# Side-chain substitutions in a minibinder against phage regulatory protein Rha

Target, phage regulatory protein Rha (Phage_pRha) from Burkholderiaceae: MIDLPALPDPLLTVREGEPRADSRVVAKLFDKRHDHVLRDIHELVKSAPELEPNFGESFEVYASGNGAKRNRPYFLMAEQGLMLLVMGFTGEKALAIKMRFVAAFKEMRDLLNAHRAAFAERMRDWELRERESAQRGTVGAKAICVRKREKPALECERHSILDAVQLTLKLTRA

Starting minibinder: MSEIEKFAKEKGISLDDFKGSKITKEEYKKYLKEFKKYLKKLKKLVKKEKYDEKKFDKASAKAIFLSAILEFSKLN

Structure prediction before any mutation:
């Protein structure tokens, strides 16, 4: 089991091993209405449908003024989708927030990649040790096979030597 | 030094002082064309299931910086 590293920045969450940005957090940080952000996301996906996998739609439940429960959509966005979305956001505060998101995603990716690389290194080390162990087994098995083939010939040779000794003994006389 | 800082230095524009910088109409058109180039590059990188993170970081930084120049500079 691989433990995921702690998130270095509260701007992001992790979904399925990848960092995500919440559209509600983005709206708050950029001082925009969330429904305007949702509209911008829909327009972006409409103009470039290949971006749809970068925007994971989810729902939250809330109570309306009359007590009825209602669903309100939001998105968990991959870095690619977020960056394309926020390119349209303007203002001096928006620039600072964009730079903060760039740094947060880079830091998170670096941490996740380092964990993956450490795991991959451990697997490569295990594979090398497994190969060496299996090869030692194969050498042992081959040695056993060679012995099995040689044993009958060695027994025949022993009997021939003993027969020669017996003949010599028979030729001796008291 | 971040990718944005590197690009800003390459363009000779300070991140601290770019706001209010005067640029010519020709420079504005050049930066707008360049911005559109990096947006297109970002969209192309997104089409791949596995994308080059370093190339994405560089293109994102360049697009962010260019968008800031286009927004905050004064047209001469």
């Amino acid at each position: 089991m691989i433990d995921l590293p702690a998130l270095p920045d509260p701007l992001l969450t992790v979904r399925e091993g990848e960092p995500r940005a919440d559209s509600r957090v983005v709206a708050k940080l950029f001082d925009k209405r969330h429904d305007h952000v949702l509209r911008d996301i829909h327009e972006l996906v409409k103009s470039a449908p290949e971006l749809e996998p970068n925007f994971g739609e989810s729902f939250e439940v809330y109570a309306s003024g009359n007590g009825a429960k209602r669903n309100r959509p939001y998105f968990l966005m991959a870095e690619q989708g977020l960056m394309l979305l926020v390119m349209g956001f303007t203002g001096e505060k928006a620039l600072a927030i964009k730079m903060r998101f760039v740094a947060a995603f880079k830091e998170m990716r670096d941490l996740l990649n380092a964990h993956r690389a450490a795991f991959a290194e451990r697997m490569r080390d295990w594979e090398l040790r497994e190969r060496e162990s299996a090869q030692r087994g194969t050498v042992g098995a081959k040695a056993i096979c060679v012995r099995k083939r040689e044993k009958p010939a060695l027994e025949c040779e022993r009997h021939s030597i003993l027969d020669a000794v017996q003949l010599t003994l028979k030729l001796t006389r008291a | 030094m971040s990718e944005i800082e590197k690009f800003a230095k390459e363009k000779g524009i300070s991140l601290d002082d770019f706001k209010g910088s005067k640029i010519t109409k020709e420079e504005y058109k050049k930066y707008l064309k360049e911005f559109k180039k990096y947006l297109k590059k970002l969209k192309k990188l997104v089409k791949k299931e596995k994308y080059d993170e370093k190339k994405f970081d560089k293109a994102s930084a360049k697009a962010i910086f260019l968008s800031a120049i286009l927004e905050f500079s004064k047209l001469n």

All structures and changes in binding reported here were predicted, not measured.

## I64W

Next to the starting design, the first reference, the I64W mutant was predicted to bind worse. In binder helix 3, I64 had rested against target M87 and K98. Tryptophan left no reliable pose, suggesting that its indole was too bulky there.

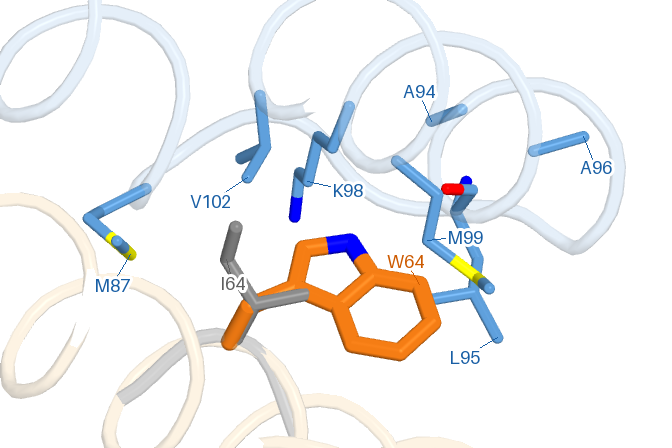
I64W laid onto the reference pose near target M87, L95 and K98, with the old side chain gray, the new one orange and target residues blue. Here and below, any dashes link polar atoms that lie close in one sampled model; the text counts only contacts that most of the models share.

## E53Q

E53Q was classed as affinity-enhancing in the prediction and became the reference. The helix 3 glutamate had formed a salt bridge with target R109 and a hydrogen bond to N113. Glutamine gave these up but still lay against R109 and hydrogen-bonded to target E79, while binder Y51 gained a hydrogen bond to Q80. A neutral amide probably suited this mixed-charge patch because it can donate to a carboxylate that glutamate would repel.

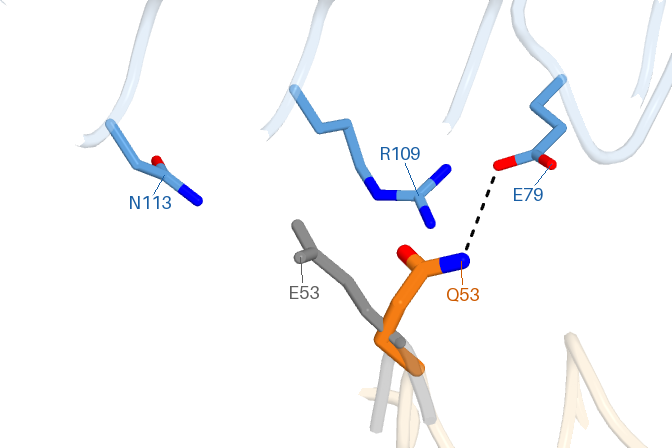
E53Q with target E79, R109 and N113.

## F35M+E71T

This mutant was expected to bind far more weakly than the reference. F35, in helix 2, had contacted target M87, while E71, in helix 3, had leaned on T90 and hydrogen-bonded to the G91 backbone. No dependable complex emerged, and the losses of the ring and the carboxylate could not be weighed separately.

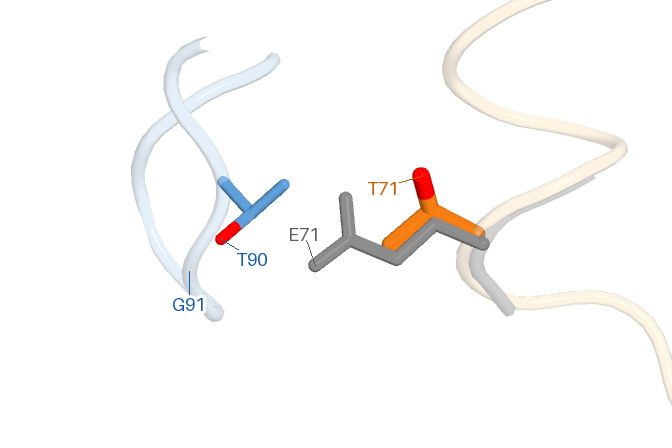
E71T laid onto the reference pose beside target T90 and G91.

## A68L

Modelled binding was far worse with A68L. The alanine methyl in helix 3 had sat against target L95, and leucine gave no credible pose. Although the partner was hydrophobic, there was apparently little room to fill.

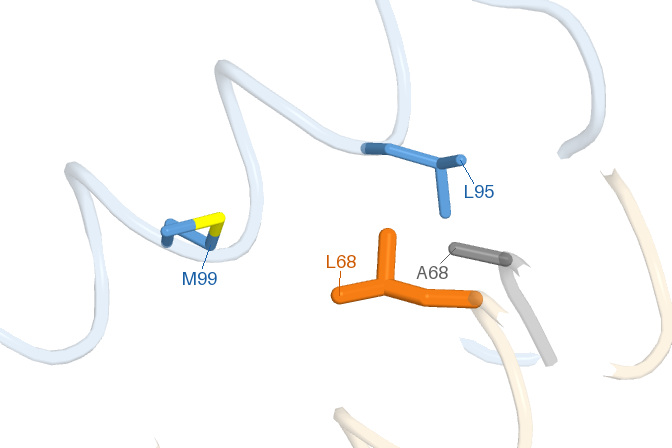
A68L with target L95 and M99.

## K43R+K47E+E71L

These substitutions were predicted to lower affinity. In helix 2, K43 had lain against target L84, and K47 had formed a salt bridge with E50. The mutant adopted a different pose: R43 grazed target L162 and Q166, E47 had no lasting partner, and L71 left T90 and G91 for H115, T168 and L171, with a backbone hydrogen bond to G17. Charge reversal opposite E50 and loss of the carboxylate at 71 may both have disfavored the original site.

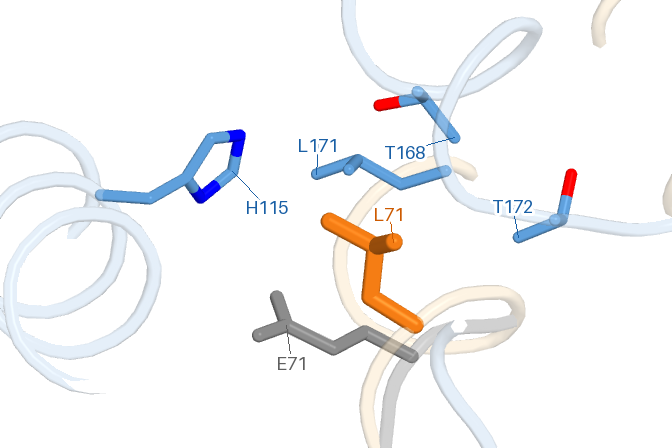
E71L near target H115, T168 and L171, with the old binder laid onto the new pose.

## L39T+V46I

This helix 2 mutant was computed to bind more weakly than the reference. L39 had packed against target M87, whereas threonine only brushed L84 and M87. I46 kept valine's contacts with target L51 and Q80. New hydrogen bonds, from binder K19 to the E92 backbone and from binder S67 to K98, did not compensate. Lost hydrophobic contact at 39 was the likelier cause, though it was not isolated.

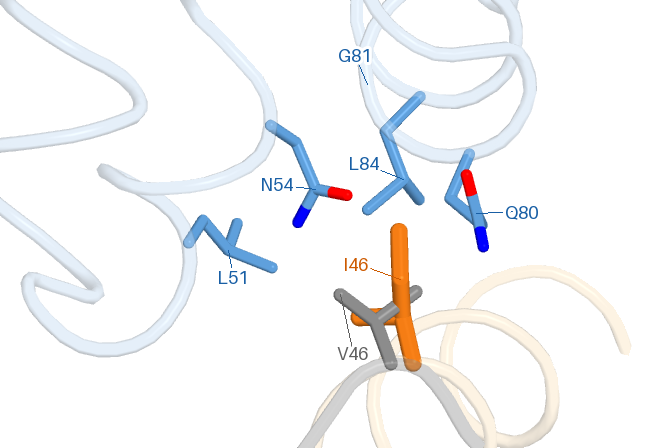
V46I with target L51, Q80 and L84.

## S67D+E71T

Against the reference, S67D+E71T was predicted to bind far worse. S67, in helix 3, had only skimmed target K98, and aspartate might have paired with that lysine, but no trustworthy pose resulted. Both mutants containing E71T had fared this way, casting suspicion on threonine as a partner for the T90–G91 loop without proving it responsible.

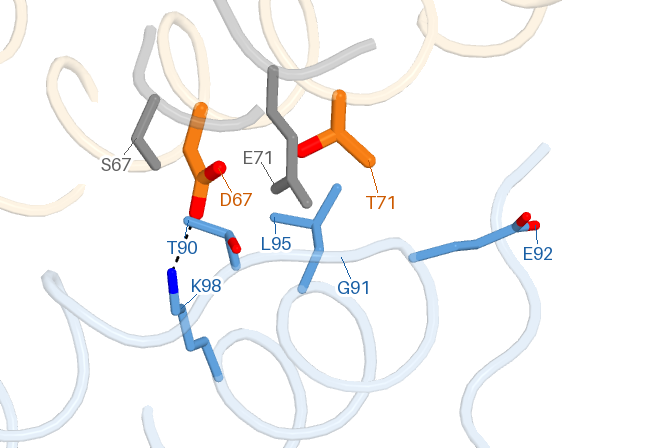
S67D+E71T with target T90, G91 and K98.

## Q53I

Q53I was strongly affinity-lowering in the model, and its placement was uncertain. Isoleucine could not reproduce glutamine's hydrogen bond to target E79 and offered only hydrocarbon to R109. The position evidently called for polarity as well as neutrality.

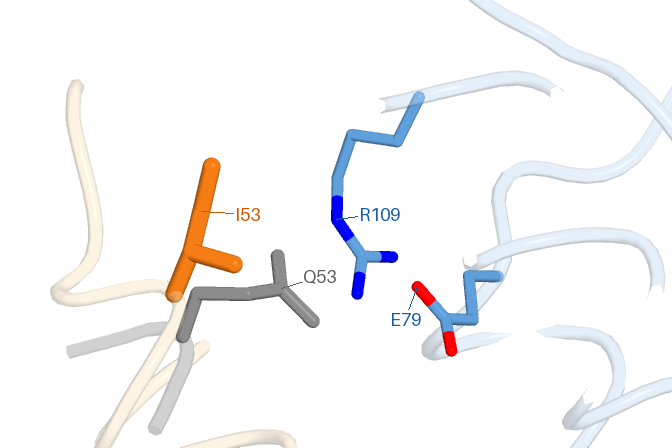
Q53I with target E79 and R109.

## K43I+Y51F

This mutant was expected to bind more strongly and replaced the reference. I43 kept the contact with target L84, supplying a fully nonpolar side chain where lysine had carried a charge. In the loop before helix 3, F51 stayed against target Q80 without tyrosine's hydrogen bond. The hydroxyl thus seemed dispensable, although the gain belonged to the pair.

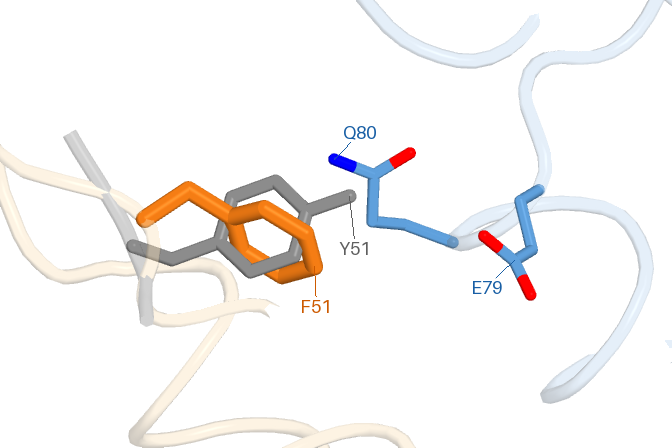
Y51F with target E79 and Q80.

## E71D

E71D improved predicted binding and was carried forward. Aspartate retained both the contact with target T90 and the hydrogen bond to the G91 backbone. Binder S67 gained hydrogen bonds to K98 and the M87 backbone, while binder K19 lost its salt bridge with E92. The shorter acid may have let helix 3 settle more favorably against the target loop.

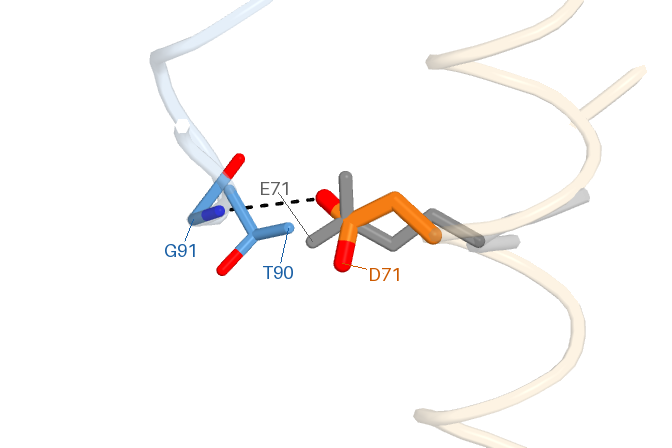
E71D with target T90 and G91.

## K47H+F51Q

This pair was classed as lowering computed affinity. Histidine stayed against target E50, as lysine had, but Q51 lost phenylalanine's hold on Q80. Recovery of the salt bridge between binder K19 and target E92 did not offset the change. The result suggested that the ring at 51 mattered, although mostly uncharged histidine may also have complemented E50 less well.

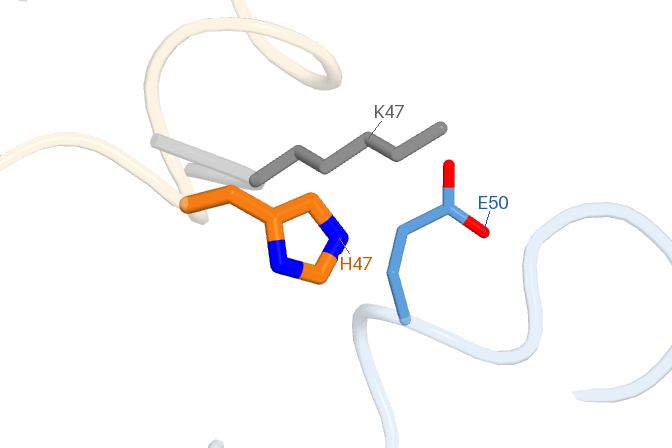
K47H with target E50.

## K47Y+S60G

This mutant was predicted to bind far more weakly than the reference, with no well-defined pose. K47 had contacted target E50, and S60 had lightly touched M87. Tyrosine removed a positive charge beside an acid, and glycine could have destabilized helix 3. Either might have contributed.

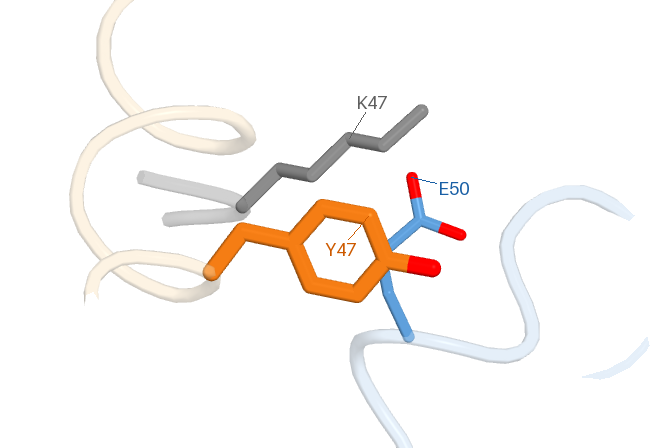
K47Y with target E50.

## A68V

Next to the reference, A68V bound far worse in the model. Valine still met target L95, and binder K19 regained its salt bridge with E92. However, binder I64 lost contact with M83, and S67 lost its hydrogen bond to the M87 backbone. Even this modest enlargement apparently disturbed the seating of helix 3, consistent with A68L.

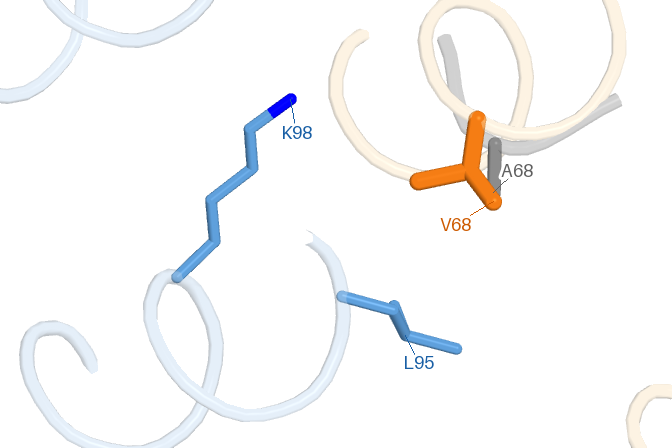
A68V with target L95 and K98.

## Q53E+A68I+D71Q

This combination was predicted to be sharply affinity-lowering and could not be placed reliably. It restored an acid near target E79, enlarged the side chain facing L95, and removed the carboxylate at the G91 backbone. Earlier single substitutions had already argued against the first two changes, so little could be concluded about Q71.

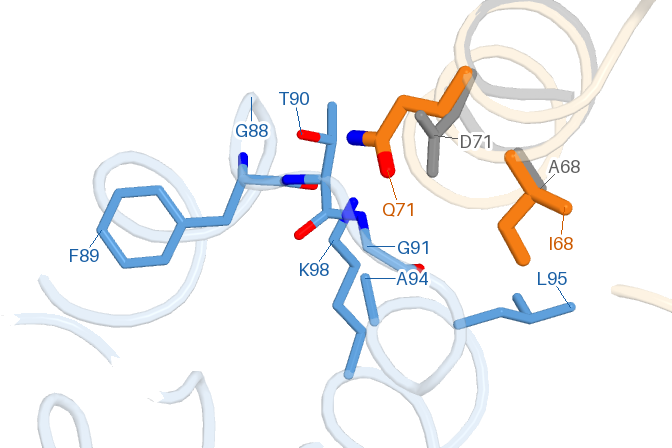
A68I and D71Q laid onto the reference pose near target T90, G91 and L95.

## A63V+D71E

This mutant was expected to bind far more weakly than the reference and yielded no convincing complex. A63, in helix 3, had lain against target M87, and D71 against T90 and G91. Glutamate at 71 had supported a pose in earlier designs, so crowding by V63 was a plausible additional cause.

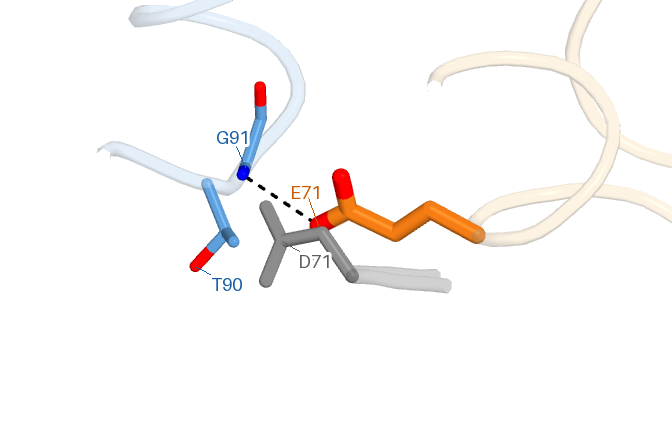
D71E with target T90 and G91.

## F56W+S67H+F72Q

With these helix 3 substitutions, predicted binding was better, and the mutant became the reference. F56 had contacted target Q80 and M83, and the broader tryptophan also reached E79 and L84. H67 preserved serine's hydrogen bonds to K98 and the M87 backbone while adding packing against G88 and T90. F72 no longer had a persistent partner, whereas Q72 hydrogen-bonded to the G91 backbone. Binder K19 gained a hydrogen bond to the E92 backbone, and I43 lost contact with L84. Each substitution added interactions, but none could be credited alone.

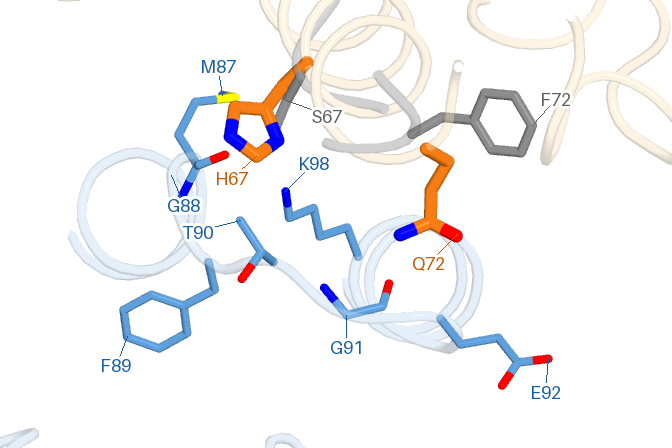
S67H and F72Q with target M87, G88, T90, G91 and K98.

## The final design

The best design carried K43I+Y51F+E53Q+F56W+S67H+E71D+F72Q. It was predicted to bind far better than the starting design, through a confidently modelled interface.

Final sequence: MSEIEKFAKEKGISLDDFKGSKITKEEYKKYLKEFKKYLKKLIKLVKKEKFDQKKWDKASAKAIFLHAILDQSKLN

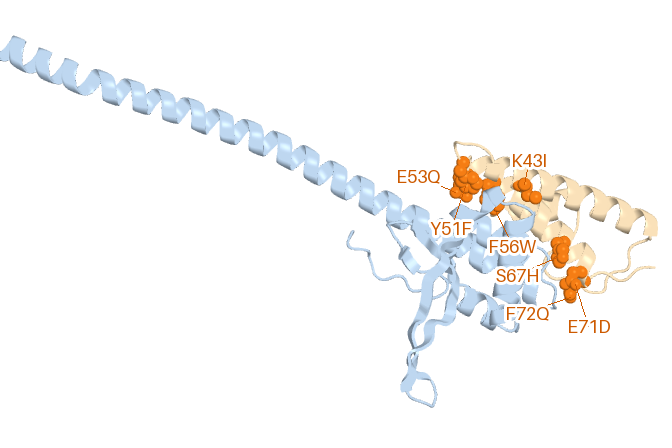
The final complex, with the target pale blue, the binder pale orange and side chains that differ from the start as orange spheres.

## What the predictions favored

Binder helix 3 carried most of the interface. Against the target's hydrophobic M83, L84, M87 and L95, the predictions favored carefully sized side chains: isoleucine at 64, alanine at 68 and probably at 63, and an aromatic at 56, where tryptophan was accommodated. Binder F35, L42 and V46 added packing from helix 2, and I4 and F18 covered target M99 and L95.

Polar surfaces needed matching partners. The favored design placed glutamine at 53 between target E79 and R109, lysine at 47 beside E50, and an aromatic ring at 51 against Q80. Aspartate at 71, joined by H67 and Q72, hydrogen-bonded to the target backbone at M87 and G91.

The clearest things to avoid were valine or leucine at 68, tryptophan at 64, and isoleucine or glutamate at 53. Replacing K47, shortening L39, removing the ring at 35 or 51, and losing the acid at 71 also accompanied weaker predicted binding, but only in combination with other substitutions.